Side-chain edits in a minibinder against a Pseudonocardia RNA 2',3'-cyclic phosphodiesterase

The target was an RNA 2',3'-cyclic phosphodiesterase from an unclassified Pseudonocardia, possibly a single domain of the protein. The site lay mainly on strands and loops, where aromatic and aliphatic side chains were interspersed with arginines.

Target sequence: MRLFVALLPSVATIRALDAAVAPVRVTRPELRWVAPERWHVTLAFLGEVPDDRRDDLAGQLGTAARGGAPLRLVVDGAGRFGDRILWAGVGGDGERLHGLAAVLAAGVARARIPLEHKEFRPHLTLAAARPPASVRDAVEELDPLLRNGPEETFTWMGLVWSRLGKGPGGTPRYETVATWRLGDAD

Starting binder sequence: RDRPYGFDFSNGRGLRQAMRYLDDTLVEFVDMFARDIRRESRSPREYADNAYDFASEFVRDYLRDYR

Co-folded model of the target and the binder:
Amino acid sequence: MRLFVALLPSVATIRALDAAVAPVRVTRPELRWVAPERWHVTLAFLGEVPDDRRDDLAGQLGTAARGGAPLRLVVDGAGRFGDRILWAGVGGDGERLHGLAAVLAAGVARARIPLEHKEFRPHLTLAAARPPASVRDAVEELDPLLRNGPEETFTWMGLVWSRLGKGPGGTPRYETVATWRLGDAD
Amino acid sequence: RDRPYGFDFSNGRGLRQAMRYLDDTLVEFVDMFARDIRRESRSPREYADNAYDFASEFVRDYLRDYR
Repeated sequence: MRLFVALLPSVATIRALDAAVAPVRVTRPELRWVAPERWHVTLAFLGEVPDDRRDDLAGQLGTAARGGAPLRLVVDGAGRFGDRILWAGVGGDGERLHGLAAVLAAGVARARIPLEHKEFRPHLTLAAARPPASVRDAVEELDPLLRNGPEETFTWMGLVWSRLGKGPGGTPRYETVATWRLGDAD
Repeated sequence: RDRPYGFDFSNGRGLRQAMRYLDDTLVEFVDMFARDIRRESRSPREYADNAYDFASEFVRDYLRDYR
């Protein structure tokens, strides 16, 4: 199963963010936009996880979640990776968010699932550009619109199954296969 | 047993290996754009060349920001 760990925004957060994004989206059909129901903040990308790793992985993710805490996050501006990826910025409890990502990465390694050593840069991906198109102008337009964006306190995290090509028009289909509360609460 | 041409035939071994380490969202976009390129291409060879050129540029551009 191709899996990732994520924070999944509430319907209210999605609606508020979509209201700010939609005006830019409708004028830029050259970009491939993520459907709002697929918006998320990735905490760890696991790739293809064998079934015989699932129990150990679930144990490690549960331990990481219990050691964490609820996260107050706010959408704050827009940015890009190269000319390819447009994202919404994520602010708020940044230190706690980085701490959770680090504990998750250590737990995934203990479950013997290889991870790339790369910097954790929390973001919510909005769209991508196929060359020769670029996300640069969309970033410039969205950034001021997303300042002081919607805020949400996240009290749980999900393990998501990403099924490539199983969604409308060859998009991925997401299924949440497990969830954990953040912190020691019940 | 069906495999998309973009991942199996678009690149050398090194590009397929690099894509294994990509972010969840990046792999999804590469897959979606590869499907578009498949529809635009007139032969398996043209698809393989176009998908390889696309994936190489897309991944290289993405990785540039992580250095």

The 67-residue binder met this surface chiefly through its second and third helices. Each step applied one edit to the current lead, initially the starting design, and was compared with it. All structures and effects on binding were computed rather than measured.

Step 1 changed glutamate 57 to aspartate in the binder's third helix, where the glutamate rested against target Pro131. The edit was predicted to leave binding about the same and was not kept. The shorter side chain had no stable contact, while binder Asp61 and Tyr66 gained hydrogen bonds to the target backbone, which may have offset the loss.

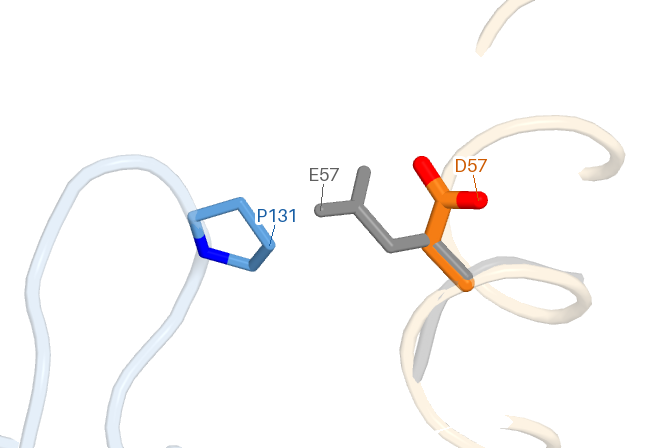
Glutamate 57 to aspartate near target Pro131, with the old side chain in gray, the new one in orange and the target residue in blue. Dashes in these pictures mark polar contacts in a single prediction; the description keeps to bonds found in a majority of the models.

Step 2 changed aspartate 36 to phenylalanine in the second helix, replacing a residue that formed a salt bridge with target Arg32. This was predicted to impair binding severely, and the aspartate stayed. The binder could not be placed reliably, so its new contacts were unknown. Exchanging a complementary charge for a bulky nonpolar ring was a plausible cause.

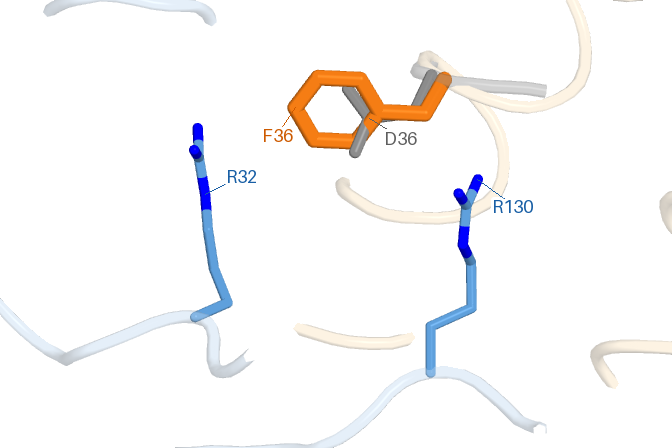
Aspartate 36 to phenylalanine, with target Arg32 and Arg130.

Step 3 changed the neighboring isoleucine 37 to glutamine. The isoleucine lay against target Arg130. The edit was predicted to diminish binding and was discarded. Glutamine only grazed that arginine, suggesting that a branched hydrocarbon gave the long side chain a better surface to rest on than a flexible amide did.

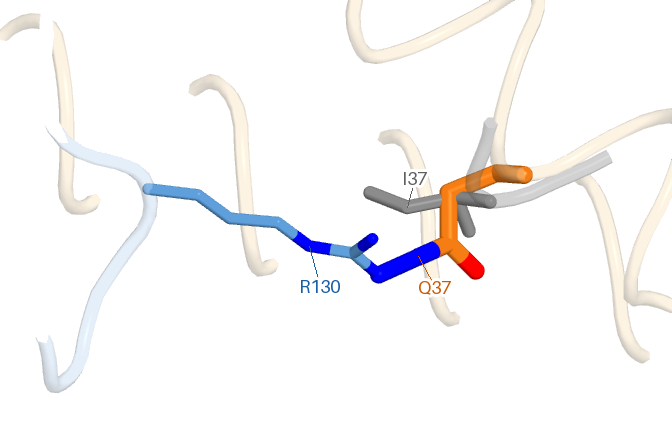
Isoleucine 37 to glutamine beside target Arg130.

Step 4 changed aspartate 23 to alanine in the loop before the second helix, where the aspartate brushed target Phe45, Lys118 and His123. Binding was predicted to be impaired, and the current lead stood. Alanine retained only a faint contact with target Phe45, and the binder shifted. Its Arg20 gained a salt bridge with target Glu116, but its Glu28 lost a hydrogen bond to target Tyr174 and its Phe29 left target Val34. Aspartate often stabilizes the start of a helix, so it may have helped position this one.

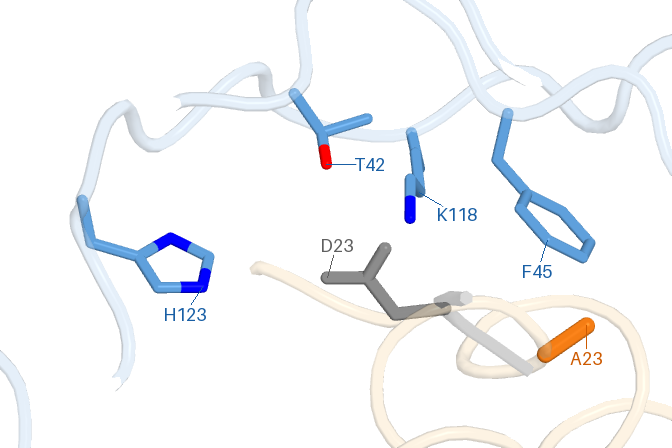
Aspartate 23 to alanine among target Thr42, Phe45, Lys118 and His123.

Step 5 changed threonine 25 to alanine, at a second-helix position touching target Thr125. Predicted binding hardly moved, and the threonine was retained. Alanine touched the same residue, which suggested that this contact did not need the binder's hydroxyl group.

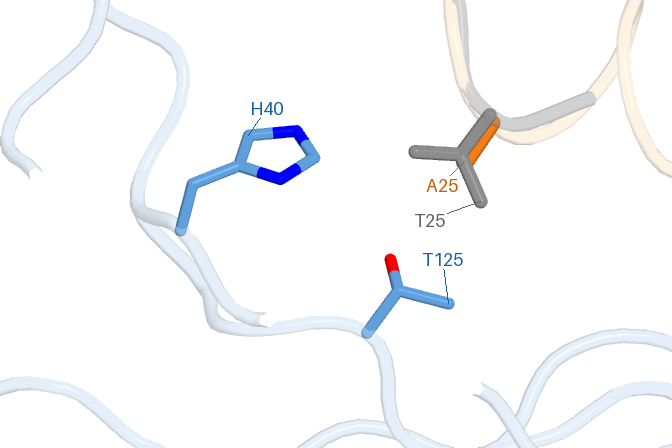
Threonine 25 to alanine, with target His40 and Thr125.

Step 6 changed glutamate 28 to glutamine in the second helix. The glutamate hydrogen-bonded to target Ser162 and Tyr174 and lay against Leu164 and Pro172. No appreciable effect on binding was predicted, so the edit was set aside. Glutamine stayed on target Pro172 and hydrogen-bonded to target Arg38. Binder Asp24 took over the bonds to target Ser162 and Tyr174, probably compensating for the change.

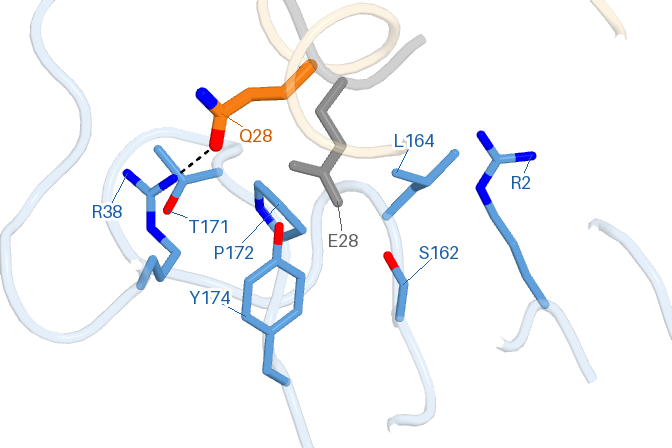
Glutamate 28 to glutamine among target Arg38, Ser162, Leu164, Pro172 and Tyr174.

Step 7 changed aspartate 24 to glutamine near the start of the second helix. The aspartate contacted target Phe4 and Phe45, and its backbone hydrogen-bonded to target Arg2. The variant was predicted to bind much like the current lead and did not replace it. Glutamine kept the aromatic contacts, leaned on target Arg2 and hydrogen-bonded to target Ser162. Any gain may have been cancelled as binder Asp65 lost contacts with target Phe81 and Arg121.

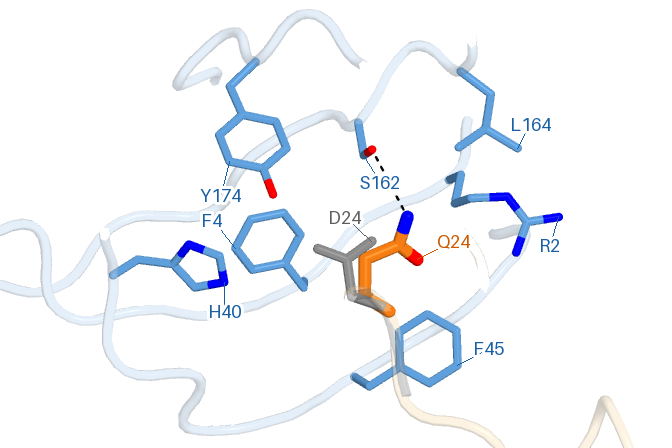
Aspartate 24 to glutamine, with target Arg2, Phe4, Phe45 and Ser162.

Step 8 changed glutamate 57 to valine, again at the position resting on target Pro131. Predicted binding was essentially unchanged, and the edit was dropped. Valine preserved the proline contact, so an acidic group appeared unnecessary there.

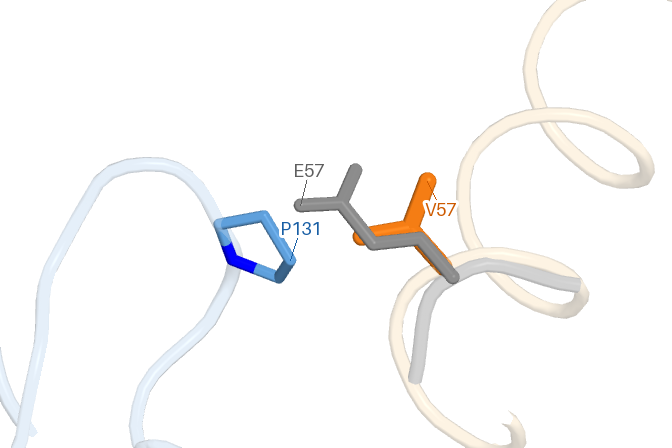
Glutamate 57 to valine beside target Pro131.

Step 9 changed methionine 19 to glutamate in the first helix, where the methionine had no persistent target contact. The edit was predicted to boost binding greatly, and this design became the current lead. Glutamate formed a salt bridge with target Arg2. Binder Asp24, Val27 and Asp61 gained contacts with target Thr42, Phe45 and Gly82, respectively, although binder Phe29 and Glu57 lost some packing. The new charge pair probably anchored a helix that had contributed little to the interface.

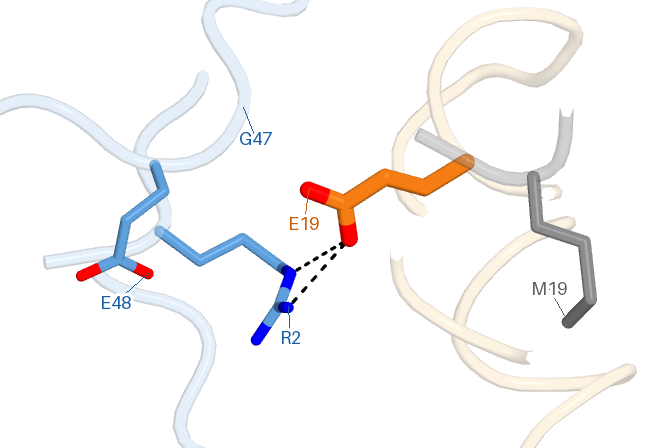
Methionine 19 to glutamate near target Arg2, Gly47 and Glu48.

Step 10 repeated glutamate 57 to aspartate, now with binder Glu19 present and the original side chain only skimming target Pro131. The edit was predicted to be neutral for binding and was not carried forward. Aspartate formed a salt bridge with target Arg84, and binder Phe29 regained target Thr125. Since binder Asp61 already paired with that arginine, another acid may have had little to add.

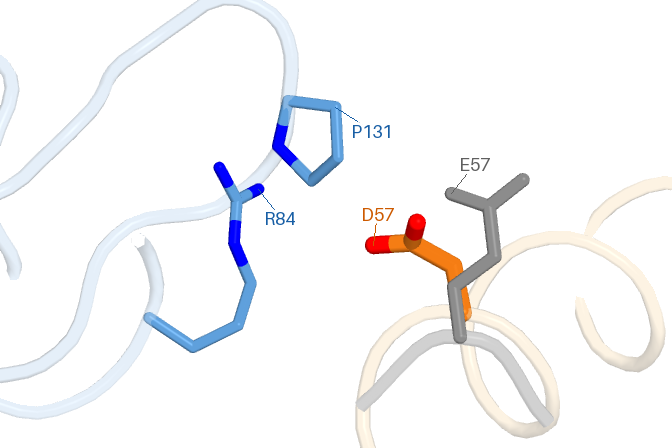
Glutamate 57 to aspartate, with target Arg84 and Pro131.

Step 11 changed aspartate 24 to proline. In the current lead, the aspartate touched target Phe4 and Phe45 and hydrogen-bonded to target His40 and Thr42. Proline was predicted to diminish binding and was rejected. It kept the aromatic contacts but not the hydrogen bonds, while binder Val27 left target Phe45 and binder Glu28 lost a salt bridge with target Arg38. Given the earlier tolerance of glutamine, the cost may have come from lost polarity or a constrained backbone.

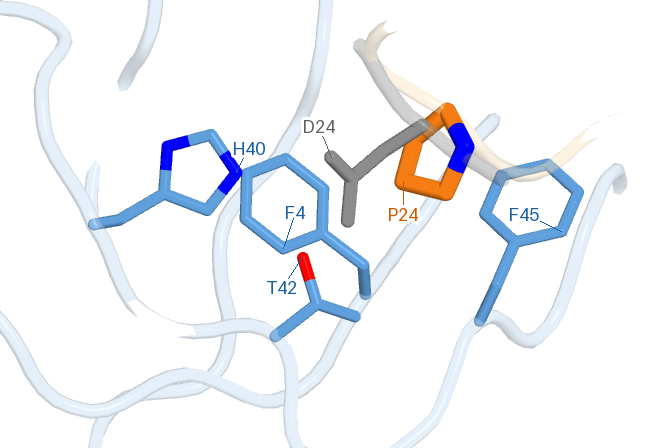
Aspartate 24 to proline among target Phe4, His40, Thr42 and Phe45.

Step 12 changed glutamate 28 to tyrosine. The glutamate paired with target Arg38, hydrogen-bonded to target Ser162 and Tyr174, and touched target Leu164 and Pro172. Binding was predicted to be sharply impaired, so the glutamate remained. Tyrosine lay against target Thr171 and Pro172 without any of those polar bonds, and binder Asp24 and Val27 also lost packing. As uncharged glutamine had been tolerated, the ring probably fitted this polar niche poorly.

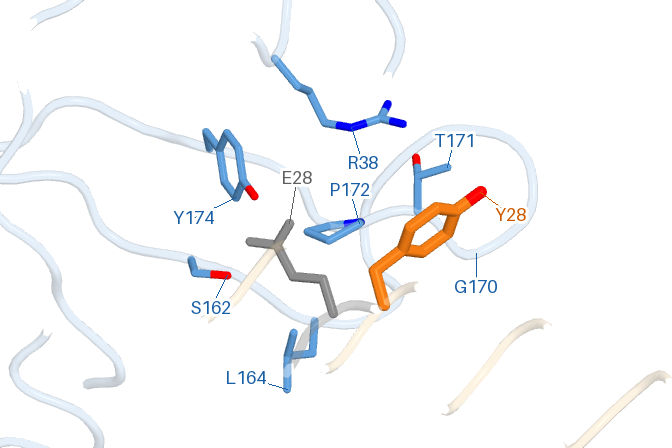
Glutamate 28 to tyrosine, with target Arg38, Ser162, Thr171, Pro172 and Tyr174.

Step 13 changed aspartate 61 to serine in the third helix, where the aspartate touched target Gly82 and formed a salt bridge with target Arg84. This was predicted to improve binding, and the edit joined Glu19 in the current lead. Serine gave up the salt bridge and settled against target Phe81 and Arg84. A small neutral residue may have better suited this target loop, whose Asp83 had lain close to the binder's aspartate in the starting design.

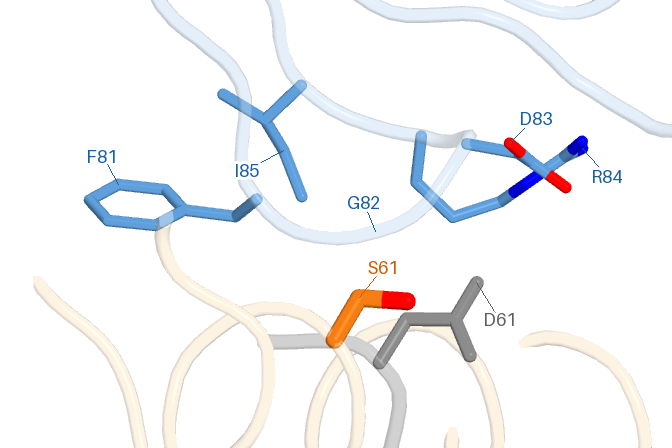
Aspartate 61 to serine beside target Phe81, Gly82, Asp83, Arg84 and Ile85.

Step 14 changed aspartate 36 to glutamate, lengthening the acid paired with target Arg32. Little difference in binding was predicted, and the current lead was unchanged. Glutamate bridged both target Arg32 and Arg130. Either acid seemed sufficient, perhaps because binder Glu40 already paired with the latter arginine.

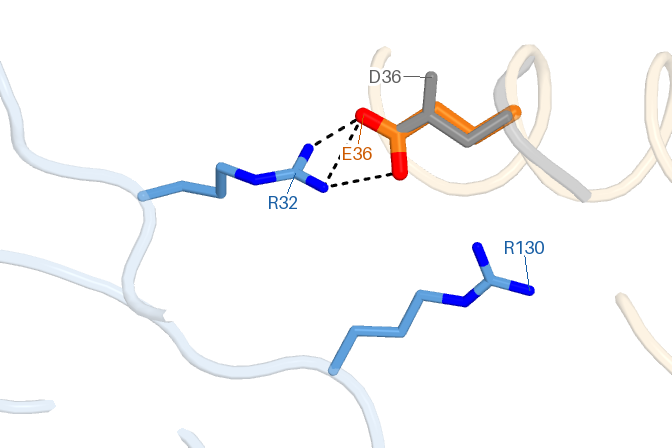
Aspartate 36 to glutamate, with target Arg32 and Arg130.

Step 15 changed leucine 63 to glutamate late in the third helix, where the leucine touched target Lys118. The edit was predicted neither to improve nor to impair binding noticeably, and was not adopted. Despite its complementary charge, glutamate made no lasting target contact. The original contact therefore seemed to contribute little.

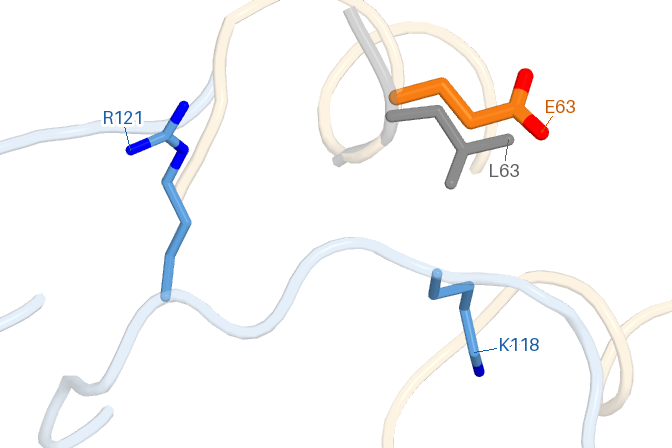
Leucine 63 to glutamate near target Lys118 and Arg121.

Step 16 changed phenylalanine 54 to tryptophan in the third helix. The phenyl ring sat against target Arg130 and Pro131. Tryptophan was predicted to diminish binding greatly and was discarded. It kept the arginine contact but lost the proline. The larger ring may have fitted badly, although this small contact change did not fully explain the size of the effect.

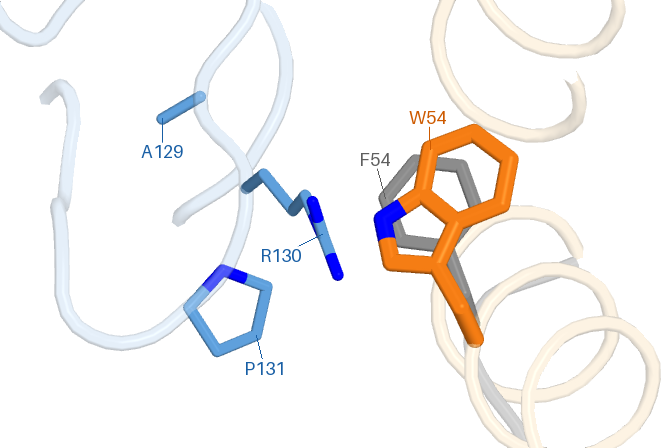
Phenylalanine 54 to tryptophan beside target Ala129, Arg130 and Pro131.

Step 17 changed glutamate 19 to arginine, at the position that paired with target Arg2 and by then also touched target Phe45. The charge reversal was predicted to impair binding heavily, and the glutamate was kept. Arginine lay against target Leu164 and bonded to target Arg2 only through its own backbone. Despite some new packing elsewhere, binder Arg20 lost its salt bridge with target Glu116, and binder Asp23 its hydrogen bond to target His123. Replacing attraction with repulsion probably unsettled this end of the interface.

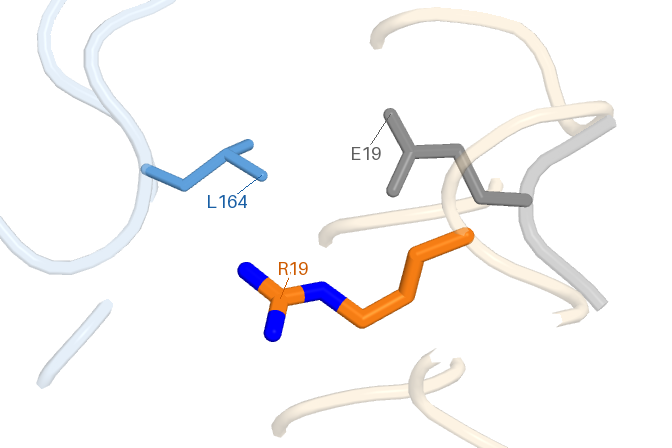
Glutamate 19 to arginine near target Leu164, with the earlier binder superimposed on the new pose.

Step 18 changed arginine 67 to tyrosine at the binder's C terminus. The arginine lay against target Arg80 despite their like charges, and their backbones were hydrogen-bonded. Binding was predicted to be strongly diminished, so the edit was rejected. Tyrosine moved to target Lys118, and binder Tyr66 gained contacts with target Lys118, Glu119 and Arg121. Losing the backbone pairing as the tail rearranged may have outweighed any relief of repulsion.

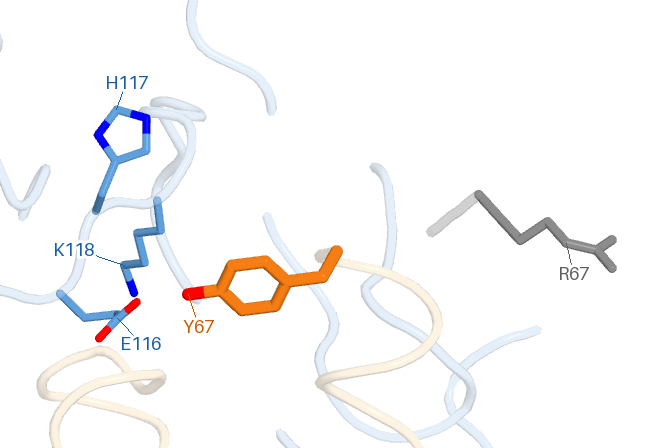
Arginine 67 to tyrosine near target Glu116, His117 and Lys118, with the earlier binder superimposed on the new pose.

The best design overall carried methionine 19 to glutamate and aspartate 61 to serine. Together these edits were predicted to improve binding greatly over the start, and the interface was modelled with confidence.

Final binder sequence: RDRPYGFDFSNGRGLRQAERYLDDTLVEFVDMFARDIRRESRSPREYADNAYDFASEFVRSYLRDYR

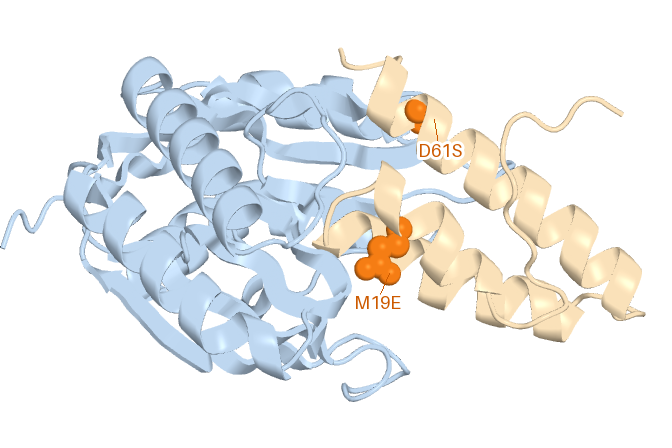
The final complex, with the target in pale blue, the binder in pale orange and the side chains that differ from the start as orange spheres.

The predictions favored a binder that met the target's arginines with well-placed acids, most clearly at position 19, facing target Arg2, and position 36, facing target Arg32. They also favored hydrogen-bonding side chains at binder positions 24 and 28, either acid or amide, and aspartate over alanine at 23. Salt bridges were not always rewarded: serine was preferred to aspartate at binder position 61, and extra bridges from 36 or 57 added nothing evident.

Beside the target's Arg130 loop, the predictions favored nonpolar packing from binder Ile37 and Phe54, and at the tail they favored keeping binder Arg67 against target Arg80. Binder Phe29, Phe33 and Phe58 supplied further packing but were not tested, while positions 25, 57 and 63 tolerated the edits tried. The binder features to avoid, according to the predictions, were a positive charge at 19, proline at 24, aromatic rings at 28, 36 or 67, a polar amide at 37 and a larger ring at 54.